The target is a DUF982 domain-containing protein from Rhodobacterales.

Target sequence: MPTSPRIPFDQMPAPQQAGILCNDPRFQRFAAMRCGLPGQQFGETAAAAYLRNCCKITSRNALSTDPTAAKAFEALKTSFDGWTGKQAMPRGKGR

Starting nanobody, numbered sequentially along the chain: QVQLVESGGGVVQPGRSLRLSCAASGFTSSNDRMGWYRQAPGKQRELVASILDFIGSINYADSVKGRFTISRDNSKNTMYLQMNSLKPEDTAVYYCAKGTIGPGGPKKKYWGQGTQVTVSS

Structure prediction before any mutation:
């Protein structure tokens, strides 16, 4: 398992980004919250269904071929990043 | 263009059953969260039951568990609420609602006009 990725996350193809997000426990909790089920344990399958629903796609490959789906995916990532900023509180004094 | 229409309300005696229907039209997606809410006079509108098809999630208010059943027929774009063992406390206007789950956050929730359910002897 490589610890030194050649491509930063933001430069990866969108379908690969989607796969990484759907396996990320933070994104799984975010998806549950956005579905109105904040106490429910989502796994990869539920997170993927949420992502596909948000982007109006049936396959992740459409994220790289459909401009409307790509735009929706960017909006989804922006919303998630904002949410992680609200959840990730620094322990020490942030300057 | 977007419309939700409830039907099936009425006046029934305690212990009887009713089945509510919610026909949806004009929506571009059938996989969003849908649900039934109710509002009795002088009270806040409360969630009764909800369904989220794309993950197969169904939720009920504690007060109706075991008595009410939510379901959908996607071929007819219709959601149902089967209400068994009705009590006077179930008297309310029942509303169908549909909420879009979008990438940027919550979007506008759509409501039907409501159907009256009255449970009295």

All structures and outcomes here are computed predictions, with no experiment to confirm them.

The first variant makes the changes S57L+G102L in the binder, and I read it as a large loss for predicted binding relative to the start. S57 in CDR2 only grazes target L37 and Q40, while G102 in CDR3 lies lightly against target R34, Y50 and C54. With both leucines, the binder cannot be placed reliably. Crowding at position 102 is plausible, but the two effects cannot be separated.

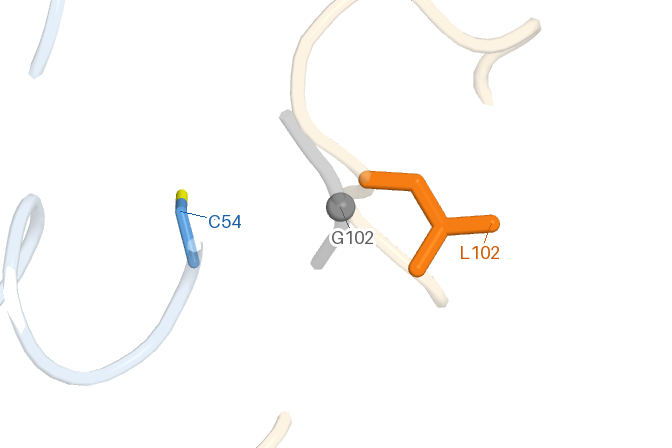
G102L is shown beside target C54, with old side chains gray, new ones orange and target residues blue in all close-ups. Throughout, dashed lines are the polar contacts of just the one model drawn; a bond that most other predictions lack is treated as absent in the text.

F54T amounts to a large predicted setback. The CDR2 phenylalanine rests against target C35, A49, Y50 and N53, and the threonine variant has no dependable binding mode. A short, partly polar side chain probably cannot cover this helical surface as the ring does.

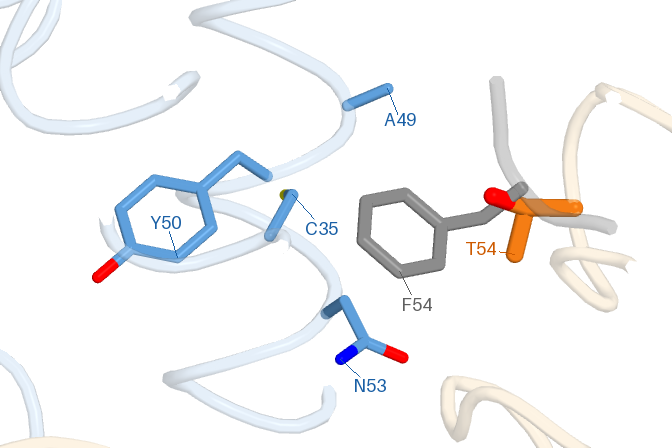
F54T is laid onto the earlier design's pose, near target C35, A49, Y50 and N53.

Judged against the running best, still the start, the modelled hold of P103W+G105E is far looser. Binder P103 nestles among target C54, A72, A75 and L76, its backbone hydrogen bonded to target S79, while binder G105 skims target R34. The variant has no well-defined position on the target. Tryptophan may be too large for the proline's niche, although the glutamate could contribute.

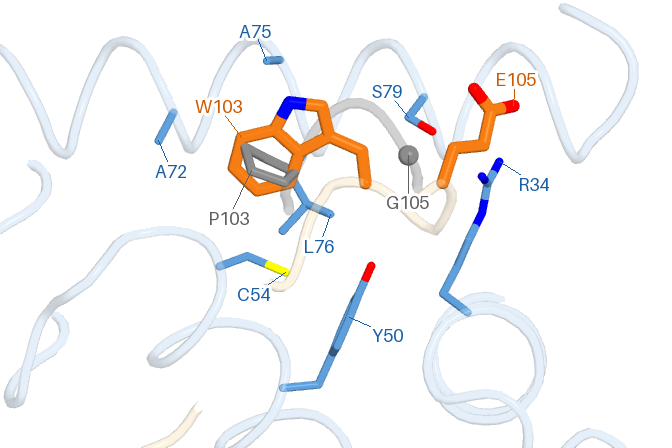
P103W+G105E is shown with target R34, C54, A72, A75, L76 and S79.

As I see it, G104S is a gain for predicted binding, and it becomes the running best. The CDR3 glycine brushes target R34 and S79, and serine adds a light touch on target A75. The backbones of binder G102 and P103 now hydrogen bond to target R34. Serine is less flexible than glycine, so it may help by settling the loop more than through its own contacts.

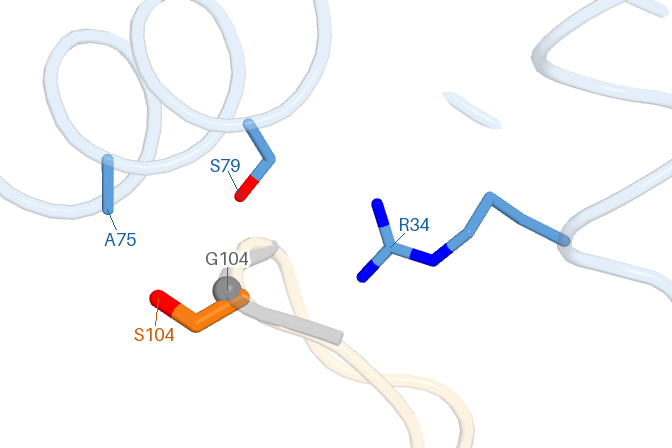
G104S is shown with target R34, A75 and S79.

In sum, G102D+G105R is a severe computed setback. Both binder glycines lie by target R34, G102 bonding to it through the backbone and G105 touching it faintly. Once they are replaced, no convincing complex forms. Aspartate might seem a natural partner for arginine, but this closely approaching loop may be unable to accommodate the added charges.

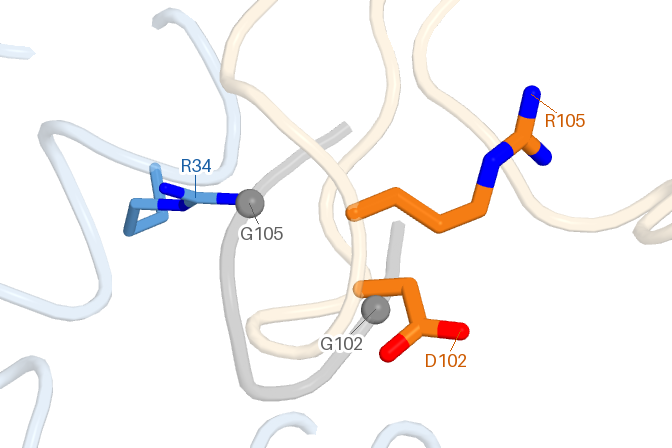
G102D+G105R is shown beside target R34.

Compared with the running best, N31S+F54Q is predicted to grip far more loosely. N31 in CDR1 leans on target N53, which is also part of the patch under binder F54, and the variant cannot be positioned with confidence. Glutamine lacks the ring's flat hydrophobic face, a likely cause given F54T, though the serine's share is unknown.

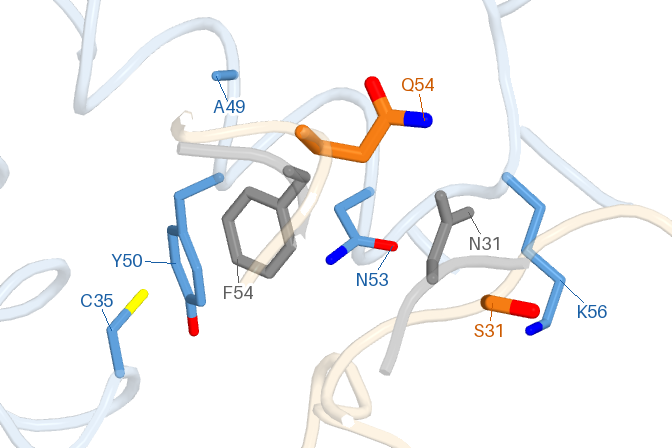
N31S+F54Q is shown with target C35, A49, Y50, N53 and K56.

I take I101E to be a large loss for predicted binding. This CDR3 isoleucine sits against target C35 and Y50, whereas glutamate leaves the binding mode unresolved. Burying a carboxylate against sulfur and an aromatic ring would probably strip away its water with little compensation.

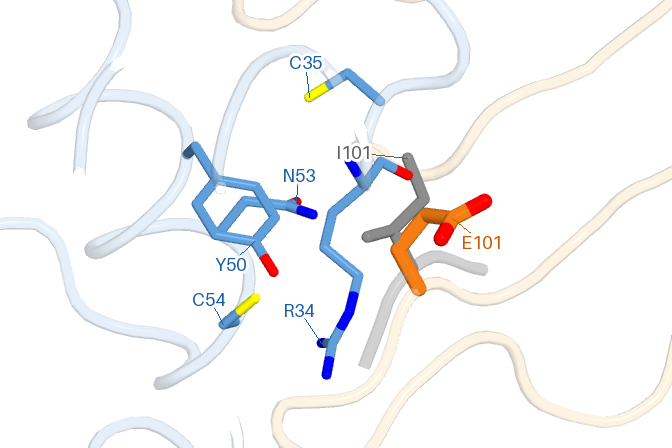
I101E is shown among target R34, C35, Y50, N53 and C54.

The computed verdict on L52G+G105E is a major setback. L52 in CDR2 presses on target C35, and binder G105 lies at the edge of target R34. No reliable placement survives the changes. Glycine would remove part of the hydrophobic cover over the cysteine, but the glutamate may also be responsible.

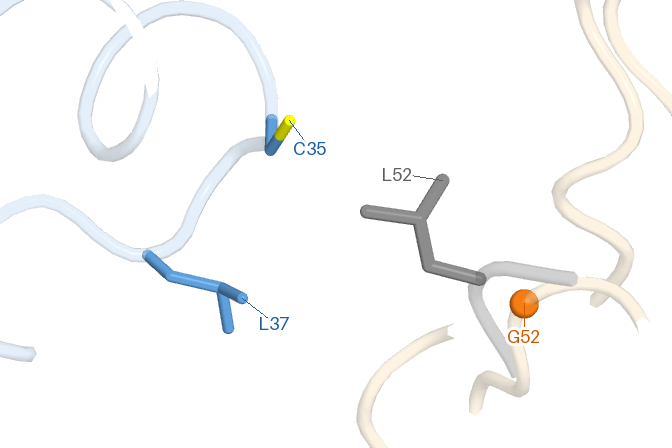
L52G is laid onto the earlier design's pose, near target C35 and L37.

Against the running best, the predicted hold of G102P is neither firmer nor looser, and the change is not kept. Proline preserves the backbone hydrogen bond to target R34. Binder G105 and K107 gain hydrogen bonds to that arginine and binder S104 settles onto target A75, but binder P103 loses its bond to target R34 and its packing on target C54. These shifts seem to cancel, suggesting that position 102 can accept a compact ring.

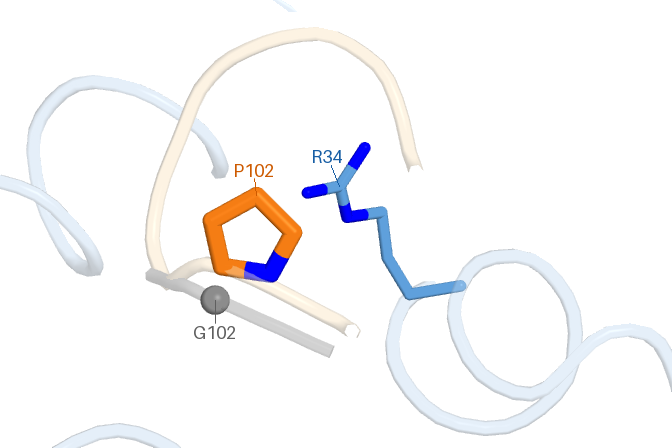
G102P is shown beside target R34.

To my eye, R33Y+F54S is a large loss for modelled binding. R33 in CDR1 hydrogen bonds to the backbone of target C35, and binder F54 covers that cysteine and the neighbouring helix. The variant yields no trustworthy arrangement. Losing the phenylalanine could suffice to explain this, so little can be concluded about tyrosine at 33.

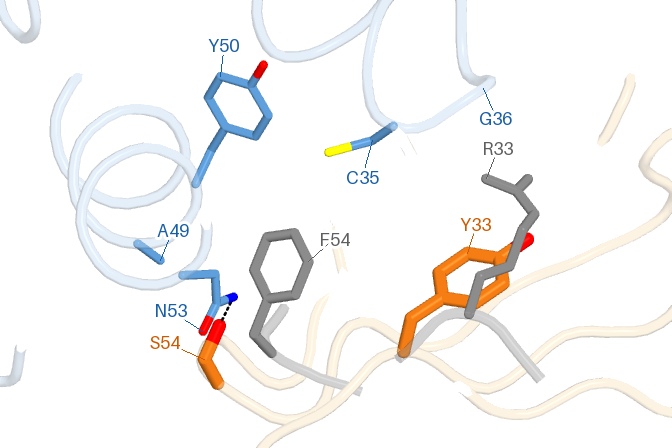
R33Y+F54S is shown with target C35, G36, A49, Y50 and N53.

P103D comes out as a large predicted setback. In the running best, the proline fits among target C54, A72, A75 and L76, with a backbone bond to target R34. With aspartate, the binder's position becomes uncertain. A charge probably suits this nonpolar niche poorly, and the loop also gives up proline's rigidity.

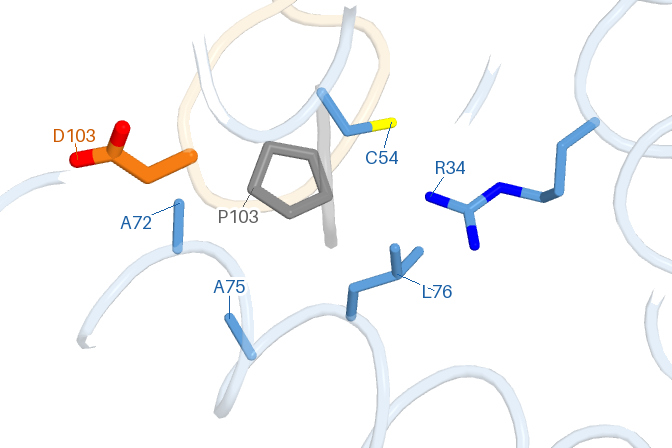
P103D is laid onto the earlier design's pose, near target R34, C54, A72, A75 and L76.

Next to the running best, P103V is expected to hold the target far more loosely. Valine is small and hydrophobic, yet it finds no secure seat in the niche by target C54 and L76. Hydrophobicity alone thus appears insufficient, and the site probably depends on proline's ring shape or the backbone geometry it enforces.

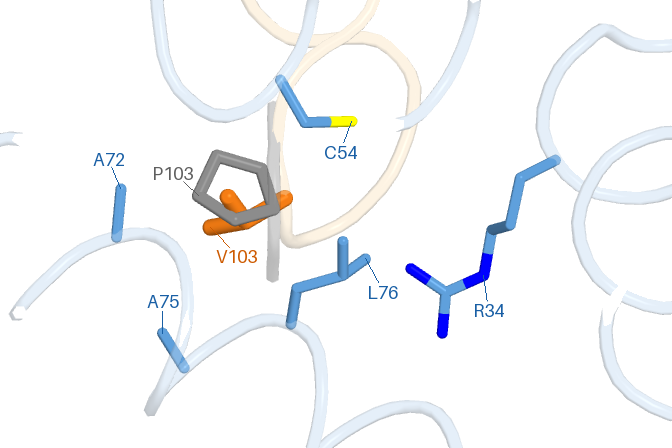
P103V is shown among target R34, C54, A72, A75 and L76.

I regard S57Q+I101V as a loss for predicted binding. Binder S57 has only glancing contact with target L37 and Q40, whereas binder I101 lies on target C35 and Y50. The variant's placement is too uncertain to assign new contacts. Valine is one carbon smaller and may leave a gap, but the glutamine cannot be excluded as a cause.

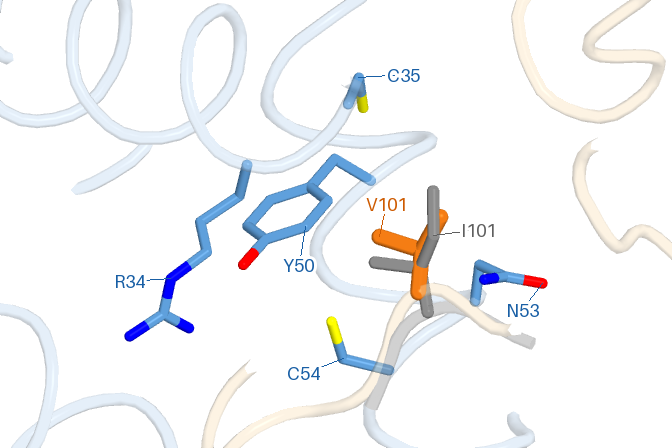
I101V is shown among target R34, C35, Y50, N53 and C54.

In brief, S29N+F54T is a large computed setback. S29 in CDR1 has no lasting contact with the target, while binder F54 spans target C35, A49, Y50 and N53. Again no clear binding mode emerges. Since F54T alone does similar damage, the missing ring is the simplest explanation.

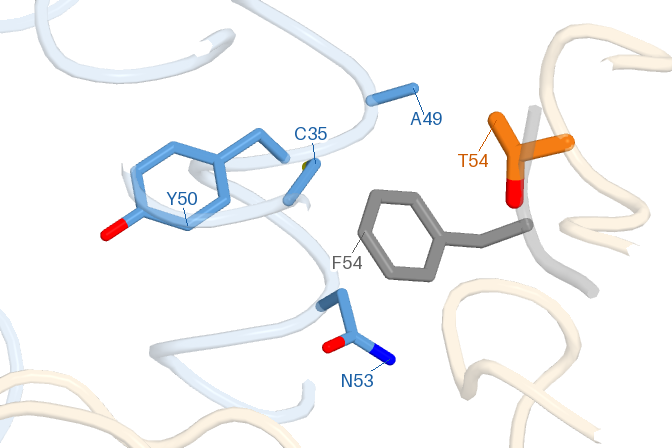
F54T is shown with target C35, A49, Y50 and N53.

Judged against the running best, the modelled hold of R33N+L52I is about the same, and the pair is not carried forward. Asparagine gives up the arginine's hydrogen bond and scarcely reaches target C35. Isoleucine keeps the leucine's contact with that cysteine and adds target L37, which binder N59 now also meets. The extra packing may offset the lost bond.

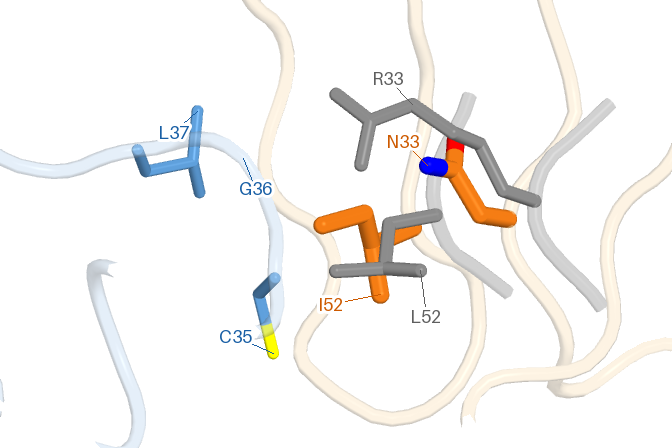
R33N+L52I is shown with target C35, G36 and L37.

In my reading, N31Y+R33I is a gain for predicted binding, and both changes join G104S in the running best. Isoleucine trades the hydrogen bond to the backbone of target C35 for packing against that residue, and binder L52 and N59 close onto target L37. Tyrosine loses the asparagine's contact with target N53 and finds no consistent partner. Better nonpolar cover around the cysteine is a plausible reason, although neither change is tested alone.

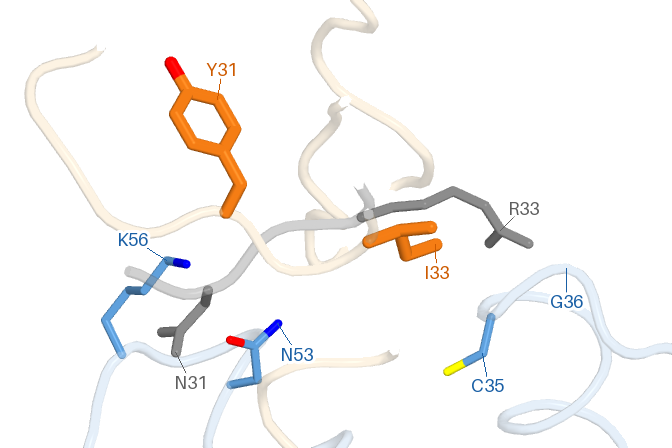
N31Y+R33I is shown with target C35, G36, N53 and K56.

G105W amounts to a predicted setback, so the glycine stays. Where glycine only grazes target R34, the tryptophan's backbone hydrogen bonds to it, and binder G102 regains a similar bond. However, binder I33 comes away from target C35, and binder P103 from target C54. The bulky residue may shift the binder, sacrificing packing that is worth more than the added bonds.

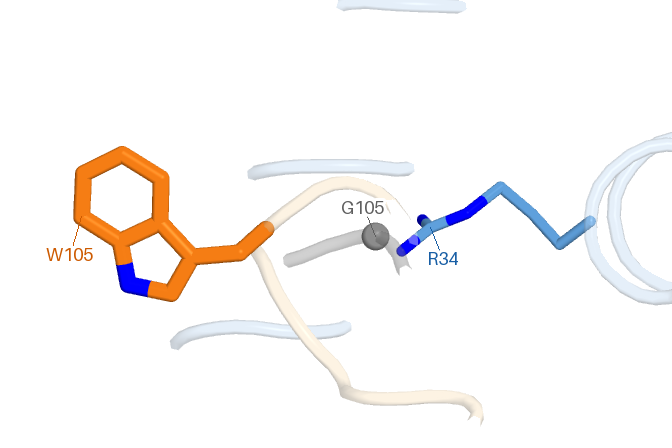
G105W is shown beside target R34.

Relative to the running best, the computed grip of I55L is essentially unchanged, and isoleucine is retained. Either side chain at this CDR2 position rests on target F42 and A46. This patch seems indifferent to where an aliphatic side chain of that size branches.

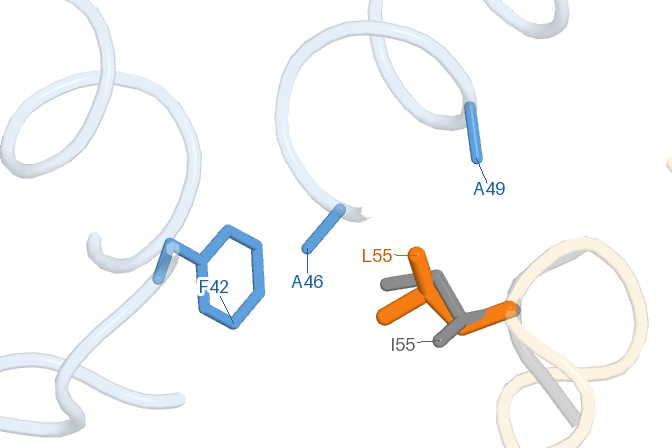
I55L is shown with target F42, A46 and A49.

The way I see it, L52I+I58F is a large gain for predicted binding, and both CDR2 changes are kept. Isoleucine meets target C35 and L37 as leucine does, and position 58 has no persistent target contact before or after. The contacts therefore do not explain the gain. The pair might stabilize the shape of CDR2, but neither change can be credited alone.

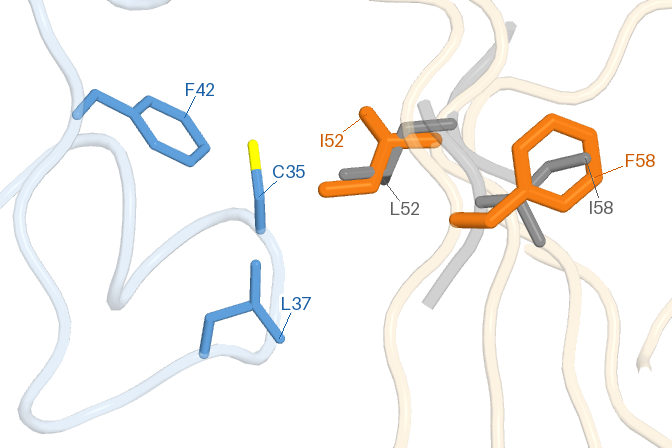
L52I+I58F is shown with target C35, L37 and F42.

The best design overall carries N31Y+R33I+L52I+I58F+G104S. It is predicted to bind far better than the start, through a confidently modelled interface.

Final sequence: QVQLVESGGGVVQPGRSLRLSCAASGFTSSYDIMGWYRQAPGKQRELVASIIDFIGSFNYADSVKGRFTISRDNSKNTMYLQMNSLKPEDTAVYYCAKGTIGPSGPKKKYWGQGTQVTVSS

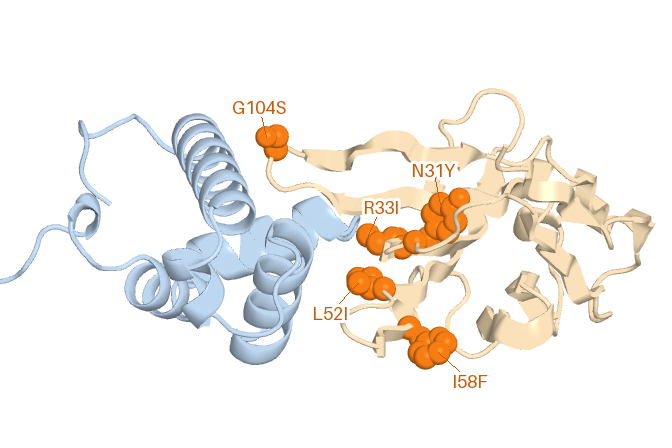
The whole final complex is shown with the target pale blue, the binder pale orange and the side chains that differ from the start as orange spheres.

Against this target, the predictions favor a closely fitted, largely hydrophobic binder surface. Three positions are especially sensitive: an aromatic F54 over target C35, A49, Y50 and N53, an aliphatic I101 against target Y50, and P103 among target C54, A72, A75 and L76, with its backbone bonded to target S79. Around them, the best design covers target C35 with isoleucines at 33 and 52, meets target L37 with binder I52 and N59, and hydrogen bonds to target N53 through binder D32. Either isoleucine or leucine at 55 serves target F42 and A46, and serine is preferred to glycine at 104. Binder Y31, I33, I52 and F58 are supported only as the pairs in which they enter.

The predictions argue against replacing the ring at 54 with a smaller polar side chain, placing an acidic residue at 101 or 103, or exchanging the proline at 103 even for valine. They favor keeping the rest of the CDR3 tip compact, with glycine or proline at 102 and glycine at 105, and avoiding changes that add hydrogen bonds to target R34 at the cost of packing on target C35 and C54.